# Designing a minibinder for a Kitasatospora recombinase domain

The target is a resolvase/invertase-type recombinase catalytic domain-containing protein from an unclassified Kitasatospora.

Target sequence: MRIAHPYPTGTRSASYLRCYPADTWRMRAHREMLSRHAVRIGLPEPVVFIDNGCRSFDPLPRLEELVQHAAAGHFGVVLVPGSWVFSLNDEEAHRVRSRLAAHGCHVLEPPHVRSRAGNRPG

Starting binder: GPSIFELWVQYSMSTLRSLLEHGTPEESAMFLRQQIRALERMEPSPEVRAVLAEFREVLREVEA

Predicted starting complex, target first:
């Protein structure tokens, strides 16, 4: 028996990453993490948006672009490693999540399990 | 390959080092508080507890 998808068939997903200073290795590693998570929950490969080398309180052009795509109905889910990618300020991070949710786009963080064994014996 | 949790930890530690080197103490504290809250929501495990303890210690040092 296959586990049912938590999202309607055809739901598109995006991923959003940010770091400061710029770092190609860290960005590649976390793109892979979010891609693996999307596959695990039955979503297609996410469209990736990255603000590499941007500080939390700078303008975030790729985040703005992502919100515009969400407003156009292109994504139902955004995967992130954590709320800090939106802002280090909790209230601002919440406002970004709310903007996306207002467009029907839900922010997901990866499930947090132990290493290979997870919560079950290996 | 590394688990999703291990990758998340690697990203978090790299970000923290970058903030300690290039950011302000307040930026580091804000990041650590967010990461601590995230760890507190996770299923408890020795790995999660170890990272949580580490981040709490660094936060105390930053706020001292």
């Amino acid at each position: 028996m296959r586990i049912a998808h938590p999202y309607p068939t055809g739901t598109r997903s995006a991923s959003y990453l940010r770091c400061y200073p710029a770092d190609t290795w860290r960005m590649r590693a976390h793109r892979e993490m979010l891609s693996r998570h999307a596959v695990r929950i039955g979503l297609p490969e996410p469209v990736v948006f990255i603000d590499n080398g941007c500080r939390s309180f700078d303008p975030l052009p790729r985040l703005e672009e992502l919100v515009q795509h969400a407003a156009a109905g292109h994504f139902g889910v955004v995967l992130v490693p954590g709320s800090w990618v939106f802002s280090l300020n909790d209230e601002e991070a919440h406002r970004v999540r709310s903007r996306l949710a207002a467009h029907g786009c839900h922010v997901l963080e990866p499930p947090h399990v132990r290493s290979r064994a997870g919560n079950r014996p290996g | 390959g590394p688990s999703i949790f291990e990758l998340w930890v690697q990203y978090s530690m790299s970000t923290l080092r970058s903030l300690l080197e290039h950011g302000t103490p307040e930026e580091s504290a804000m990041f650590l508080r967010q990461q601590i809250r995230a760890l507190e929501r996770m299923e408890p495990s020795p790995e999660v507890r170890a990272v949580l303890a580490e981040f709490r210690e660094v936060l105390r040092e930053v706020e001292a």

Every structure and binding outcome here comes from prediction, and none from measurement.

## 1. M30W

Met30, in the binder's second helix, rests against target Phe57 and Leu88. Does M30W render the binder less effective?

Yes, far less by prediction, so the starting design remains the running best. No reliable bound arrangement emerges; the rigid indole may not fit where flexible methionine does.

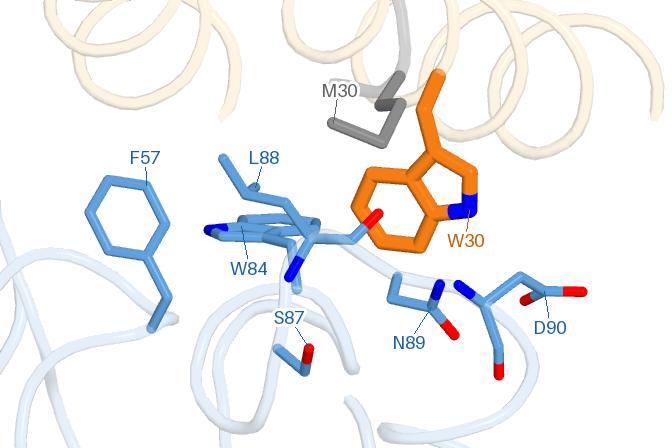
M30W near target Phe57, Trp84 and Leu88, with the old side chain gray, the new one orange and target residues blue. Dashes in these pictures mark polar contacts in a single prediction; the text goes by what most predictions agree on, which may be fewer bonds.

## 2. F31Y

Binder Phe31, also in the second helix, lies against target Trp84 and Leu88. F31Y: keep or toss?

Keep; predicted binding improves, making this the running best. Tyrosine retains the aromatic ring and both partners, so these contacts do not explain the gain.

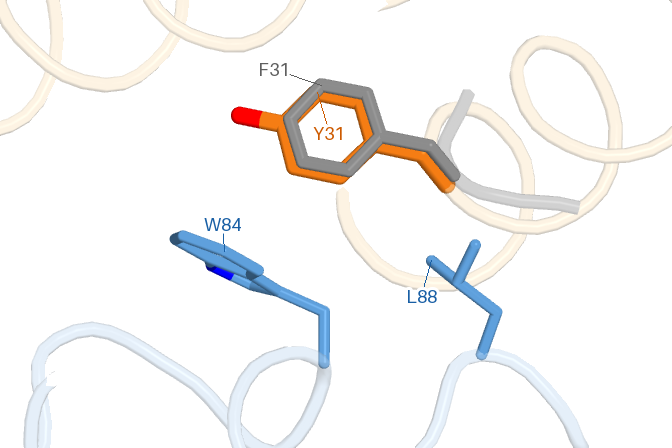
F31Y beside target Trp84 and Leu88.

## 3. Y11F, H22N, M42K

In the running best's first helix, Tyr11 meets target Ala29, His30 and Met33, and His22 meets target Pro21. Binder Met42, in a loop, hydrogen-bonds through its backbone to target Arg114. Is the Y11F, H22N, M42K design a poorer binder?

Yes, it is predicted to be much poorer, and its placement is uncertain. The lost hydroxyl, lost imidazole or added charge could each be responsible.

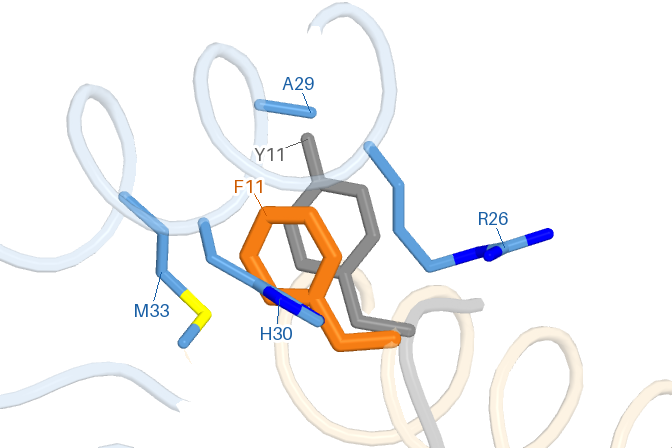
Y11F overlaid on the earlier pose, near target Ala29, His30 and Met33.

## 4. G23E, M30I, Q34T

The binder's loop residue Gly23 grazes target Arg55, and its Met30 contacts target Phe57 and Leu88. Binder Gln34, in the second helix, hydrogen-bonds to target Asp90 and the backbone of Trp84, Ser87 and Leu88. Do G23E, M30I and Q34T weaken binding?

Yes, greatly in the model, which finds no dependable complex. Threonine is probably too short for glutamine's network, though the other replacements may contribute.

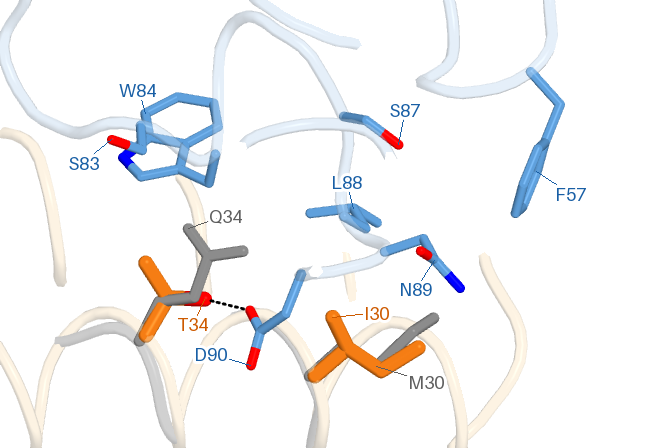
Q34T and M30I near target Phe57, Trp84, Ser87, Leu88 and Asp90.

## 5. Y11K

Binder Tyr11 covers target Ala29, His30 and Met33. Should Y11K be kept or tossed?

Toss; predicted binding worsens sharply, with no clear docking position. A charged, flexible chain seems a poor substitute for a ring on this largely nonpolar patch.

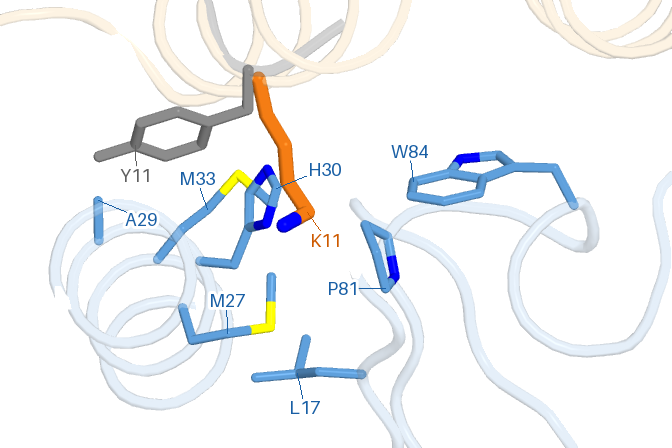
Y11K overlaid on the earlier pose, near target Ala29, His30 and Met33.

## 6. Y31D, R37H, R41E

Along the binder's second helix, Tyr31 contacts target Trp84 and Leu88, Arg37 forms a salt bridge with target Asp90, and Arg41 brushes target Arg114. Does the Y31D, R37H, R41E design bind more poorly than the running best?

Yes, far more poorly by prediction, and it finds no settled position. Plausible causes include putting a carboxylate against hydrophobic residues and losing the charge that pairs with Asp90.

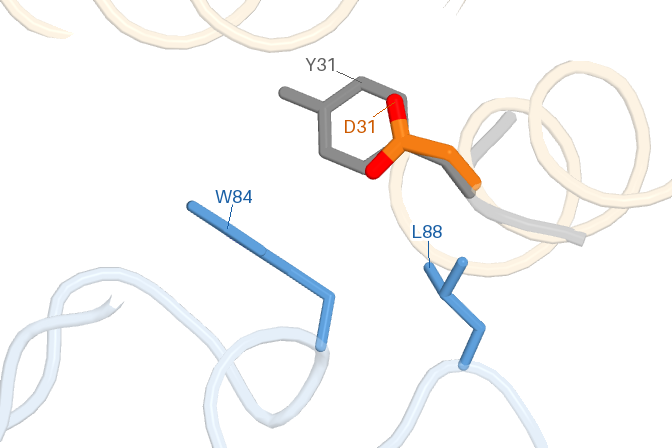
Y31D overlaid on the earlier pose, beside target Trp84 and Leu88.

## 7. E27N

Binder Glu27, early in the second helix, makes a salt bridge with target Arg55 and touches Leu88. Does E27N make the binder less effective?

Yes, much less in the prediction, which cannot place it reliably. Asparagine is shorter and neutral, so losing the salt bridge is the likely cause.

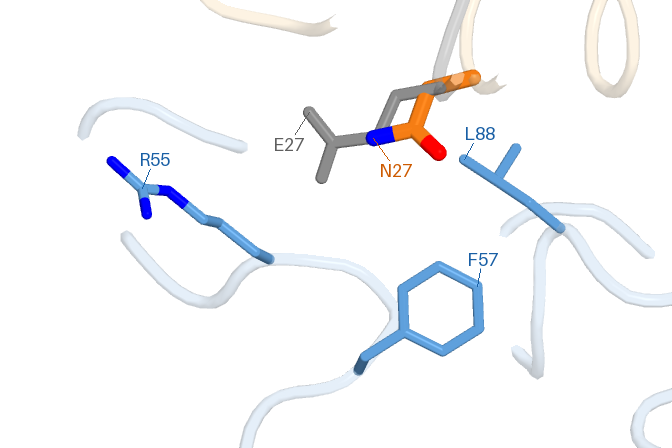
E27N near target Arg55, Phe57 and Leu88.

## 8. A38N

Binder Ala38, in the second helix, has no consistent target contact. A38N: keep or toss?

Toss; predicted binding worsens. Asparagine only skims target Glu109, which hardly explains the decline. Its weaker tendency to form helices may matter.

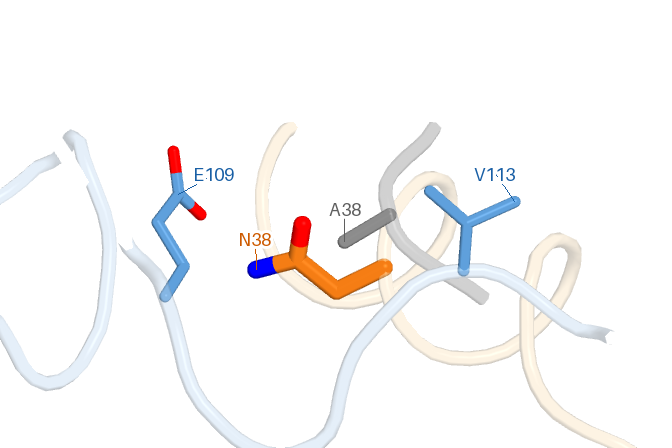
A38N near target Glu109 and Val113.

## 9. E27D

Binder Glu27 pairs with target Arg55 and leans on Leu88. Is the E27D design a poorer binder than the running best?

Yes, a far poorer one by prediction. Aspartate keeps Leu88 but loses the salt bridge. Binder Ser18 also loses its hydrogen bond to target Tyr20's backbone, and binder Met30 leaves target Phe57. With the charge unchanged, glutamate's extra reach appears essential.

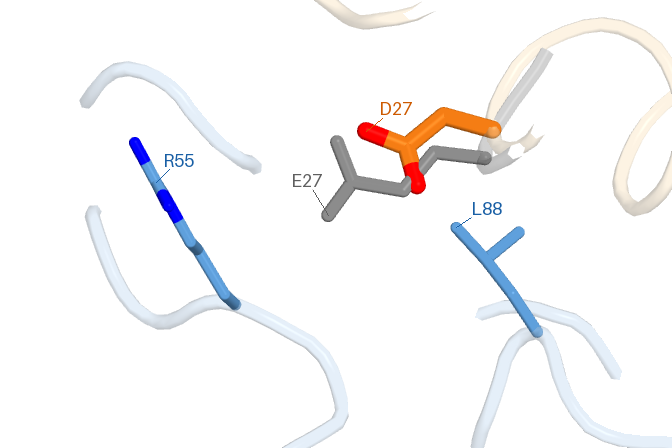
E27D beside target Arg55 and Leu88.

## 10. Y11A, A38E, E43Q

Binder Tyr11 sits against target Ala29, His30 and Met33, binder Ala38 has no regular partner, and the binder's loop residue Glu43 touches target Arg114. Do Y11A, A38E and E43Q impair binding?

Yes, severely in the model, leaving the bound arrangement unresolved. Removing the tyrosine ring probably leaves a gap, but its effect is not isolated.

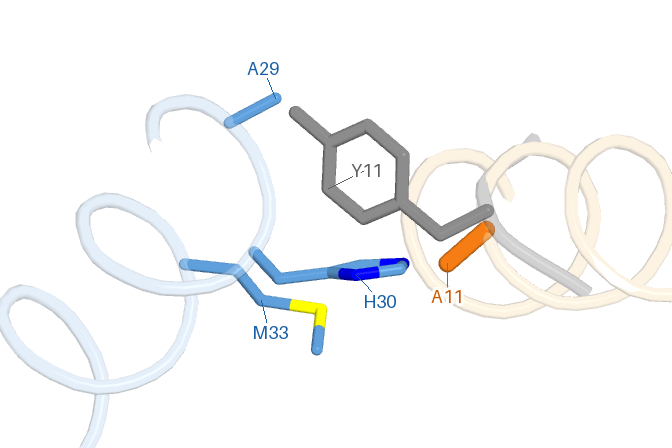
Y11A overlaid on the earlier pose, near target Ala29, His30 and Met33.

## 11. W8S

Binder Trp8, in the first helix, contacts target Met33 and Pro110 and hydrogen-bonds to Pro81's backbone. Is W8S one to keep or toss?

Toss; predicted binding falls steeply, and no convincing complex forms. Serine likely can neither fill the indole's space nor reach its hydrogen-bond partner.

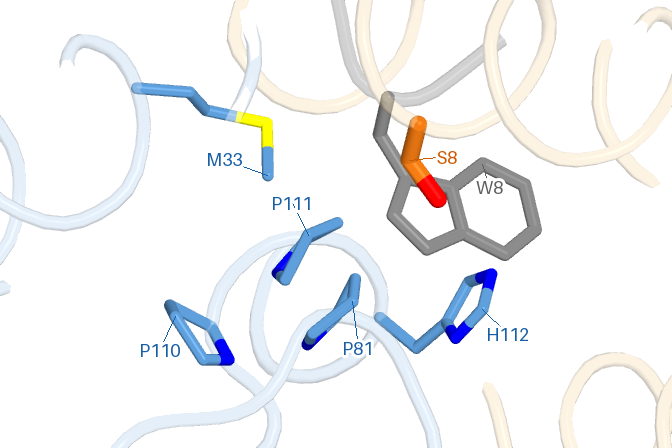
W8S near target Met33, Pro81 and Pro110.

## 12. F5L, A38D, R41F

Binder Phe5, in the first helix, and Ala38 lack lasting target contacts, while binder Arg41 grazes target Arg114. Is the F5L, A38D, R41F design a poorer binder?

Yes, it is predicted to be far poorer, with no trustworthy placement. The old contacts explain little. Aspartate might destabilize the helix or repel target Glu109.

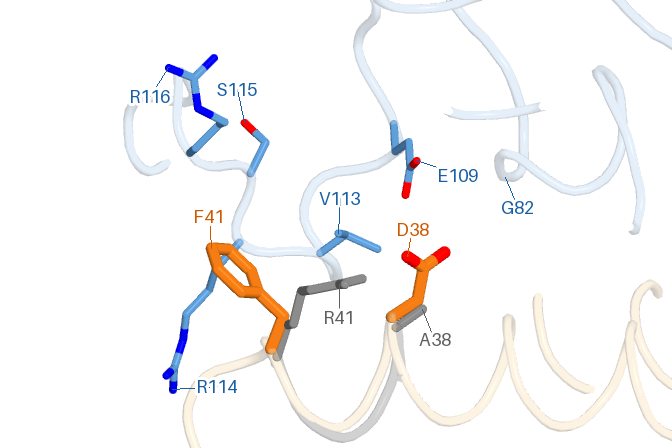
R41F and A38D overlaid on the earlier pose, near target Glu109 and Arg114.

## 13. T15I, R37K, M42I

Binder Thr15, in the first helix, touches target Trp84. Binder Arg37 pairs with target Asp90, and binder Met42's backbone hydrogen-bonds to target Arg114. Do T15I, R37K and M42I render the binder less effective?

No, far more effective by prediction, and all three carry forward into the new running best. Binder Ile15 adds target His30 to its Trp84 contact, Lys37 preserves the salt bridge, and Ile42 trades the Arg114 bond for contact with target Pro111. Better hydrophobic packing is a plausible reason, though no replacement can be credited alone.

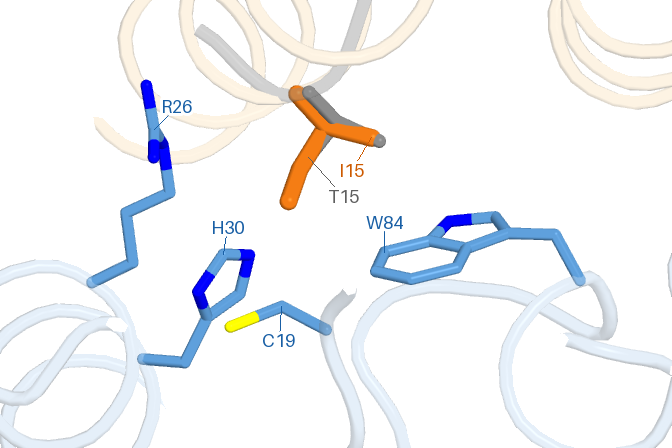
T15I near target Cys19, Arg26, His30 and Trp84.

## 14. S14G, Q34I, I42V

Binder Ser14, in the first helix, hydrogen-bonds to target Arg26. Binder Gln34 bonds to target Asp90 and the backbone of Trp84, Ser87 and Leu88, while binder Ile42 meets target Pro111. S14G, Q34I and I42V: keep or toss?

Toss; predicted binding is much worse and the docking uncertain. Isoleucine cannot make glutamine's side-chain hydrogen bonds, a likely cost, and glycine may also loosen the helix.

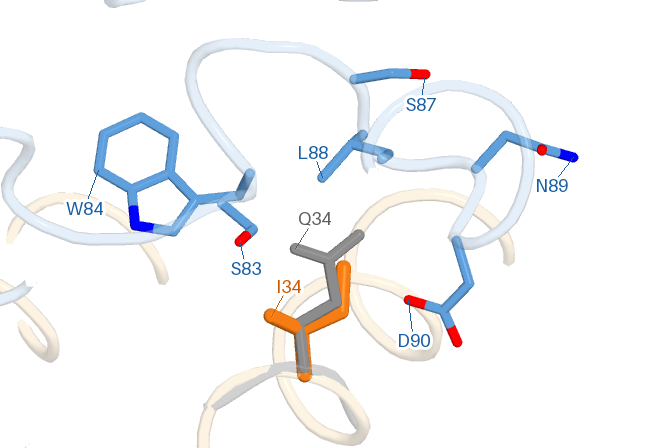
Q34I overlaid on the earlier pose, near target Trp84, Ser87, Leu88 and Asp90.

## 15. M30L, Y31M, R41L

Binder Met30 contacts target Phe57 and Leu88, and binder Tyr31 contacts target Trp84 and Leu88. Binder Arg41 now touches and hydrogen-bonds to target His112. Is the M30L, Y31M, R41L design poorer than the running best?

Yes, its predicted binding is far weaker. Binder Leu30 keeps only Leu88, Met31 keeps only Trp84, and Leu41 has no stable partner. New contacts from binder Ile15 to target Cys19 and binder Gln34 to target Leu88 apparently cannot compensate.

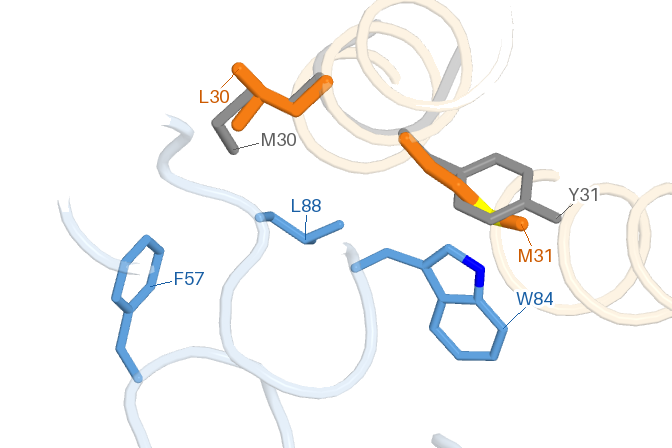
Y31M and M30L beside target Phe57, Trp84 and Leu88.

## 16. K37W

Binder Lys37 forms a salt bridge with target Asp90. Does K37W make the binder less effective?

Yes, much less in the model, with no well-defined complex. Arginine and lysine both pair with Asp90, so a bulky, neutral ring probably sacrifices a needed charge.

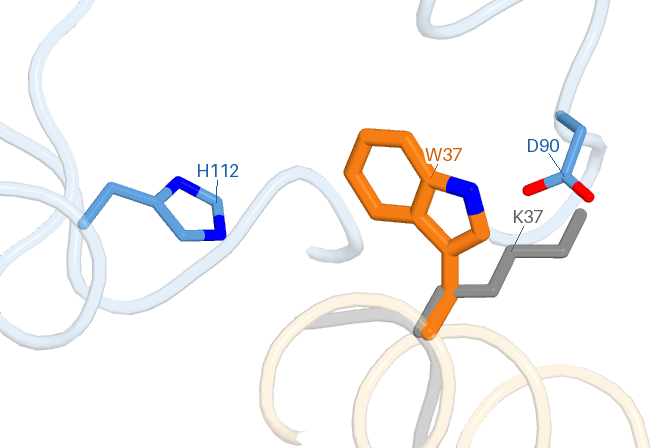
K37W overlaid on the earlier pose, near target Asp90 and His112.

## 17. P2A, S18Y, I42L

The backbone of binder Pro2, in the opening loop, hydrogen-bonds to target Arg36. Binder Ser18, in the first helix, bonds to target Tyr20's backbone, and binder Ile42 touches target Pro111. Should P2A, S18Y and I42L be kept or tossed?

Toss; predicted binding drops sharply, and the binder's position is unclear. Tyrosine may crowd a site suited to serine, although it is not tested alone.

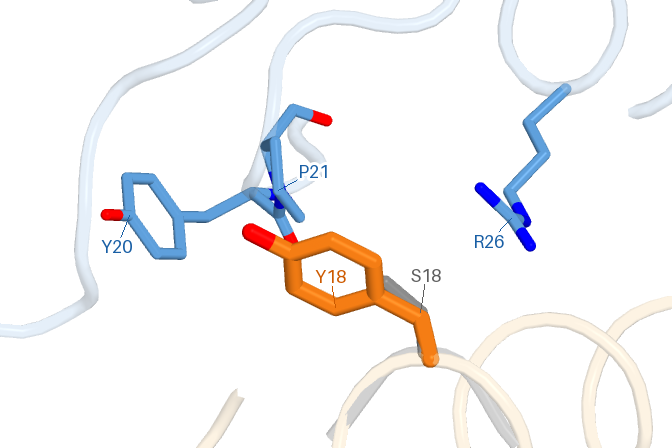
S18Y overlaid on the earlier pose, near target Tyr20, Pro21 and Arg26.

## 18. S14I, I15S, A38R

Binder Ser14 hydrogen-bonds to target Arg26, binder Ile15 lies against target His30 and Trp84, and binder Ala38 now skims target Glu109 and His112. Is the S14I, I15S, A38R design a poorer binder?

Yes, far poorer by prediction. Binder Arg38 gains a salt bridge with target Glu109, hydrogen bonds to the Pro81 and Glu109 backbones, and contact with Pro111. However, binder Ile14 touches Arg26 without hydrogen-bonding, Ser15 loses His30, and Gln34 loses contact with target Ser83. These losses may outweigh the gains, or arginine itself may fit poorly.

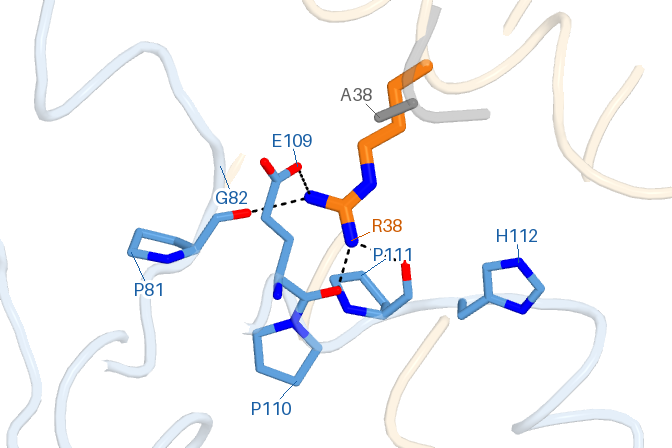
A38R near target Pro81, Glu109, Pro111 and His112.

## What this target wants

The best is design 13, carrying T15I, F31Y, R37K and M42I. It is predicted to bind far better than the start, with a confidently modelled interface.

Final binder: GPSIFELWVQYSMSILRSLLEHGTPEESAMYLRQQIKALERIEPSPEVRAVLAEFREVLREVEA

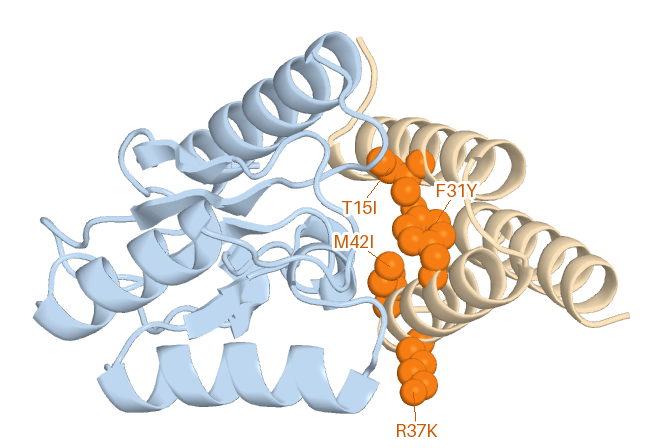
The final complex, with the target pale blue, the binder pale orange and side chains changed from the start as orange spheres.

On the binder's first helix, the predictions favor large aromatics: Trp8 against target Met33, Pro110 and Pro111, and Tyr11 against target Trp25, Ala29, His30 and Met33. Binder Ile15 adds hydrophobic contact with target His30 and Trp84, while small, polar Ser14 and Ser18 hydrogen-bond to target Arg26 and Tyr20.

On the second helix, they favor flexible Met30 and aromatic Tyr31 over target Phe57, Trp84 and Leu88. The binder's polar anchors are a long acid, Glu27, for target Arg55; an amide, Gln34, for target Asp90 and the nearby backbone; and a positive charge at 37, also for Asp90. Binder Arg41 and Ile42 extend the interface to target His112 and Pro111. Support for positions 14, 15, 18, 34, 41 and 42 comes only from contacts and combined replacements.

The predictions argue against shrinking binder Trp8, putting lysine at 11, shortening Glu27, or placing tryptophan at 30 or 37. Every design replacing binder Ala38 also fares worse, even one that gains contacts, though only asparagine is tested alone.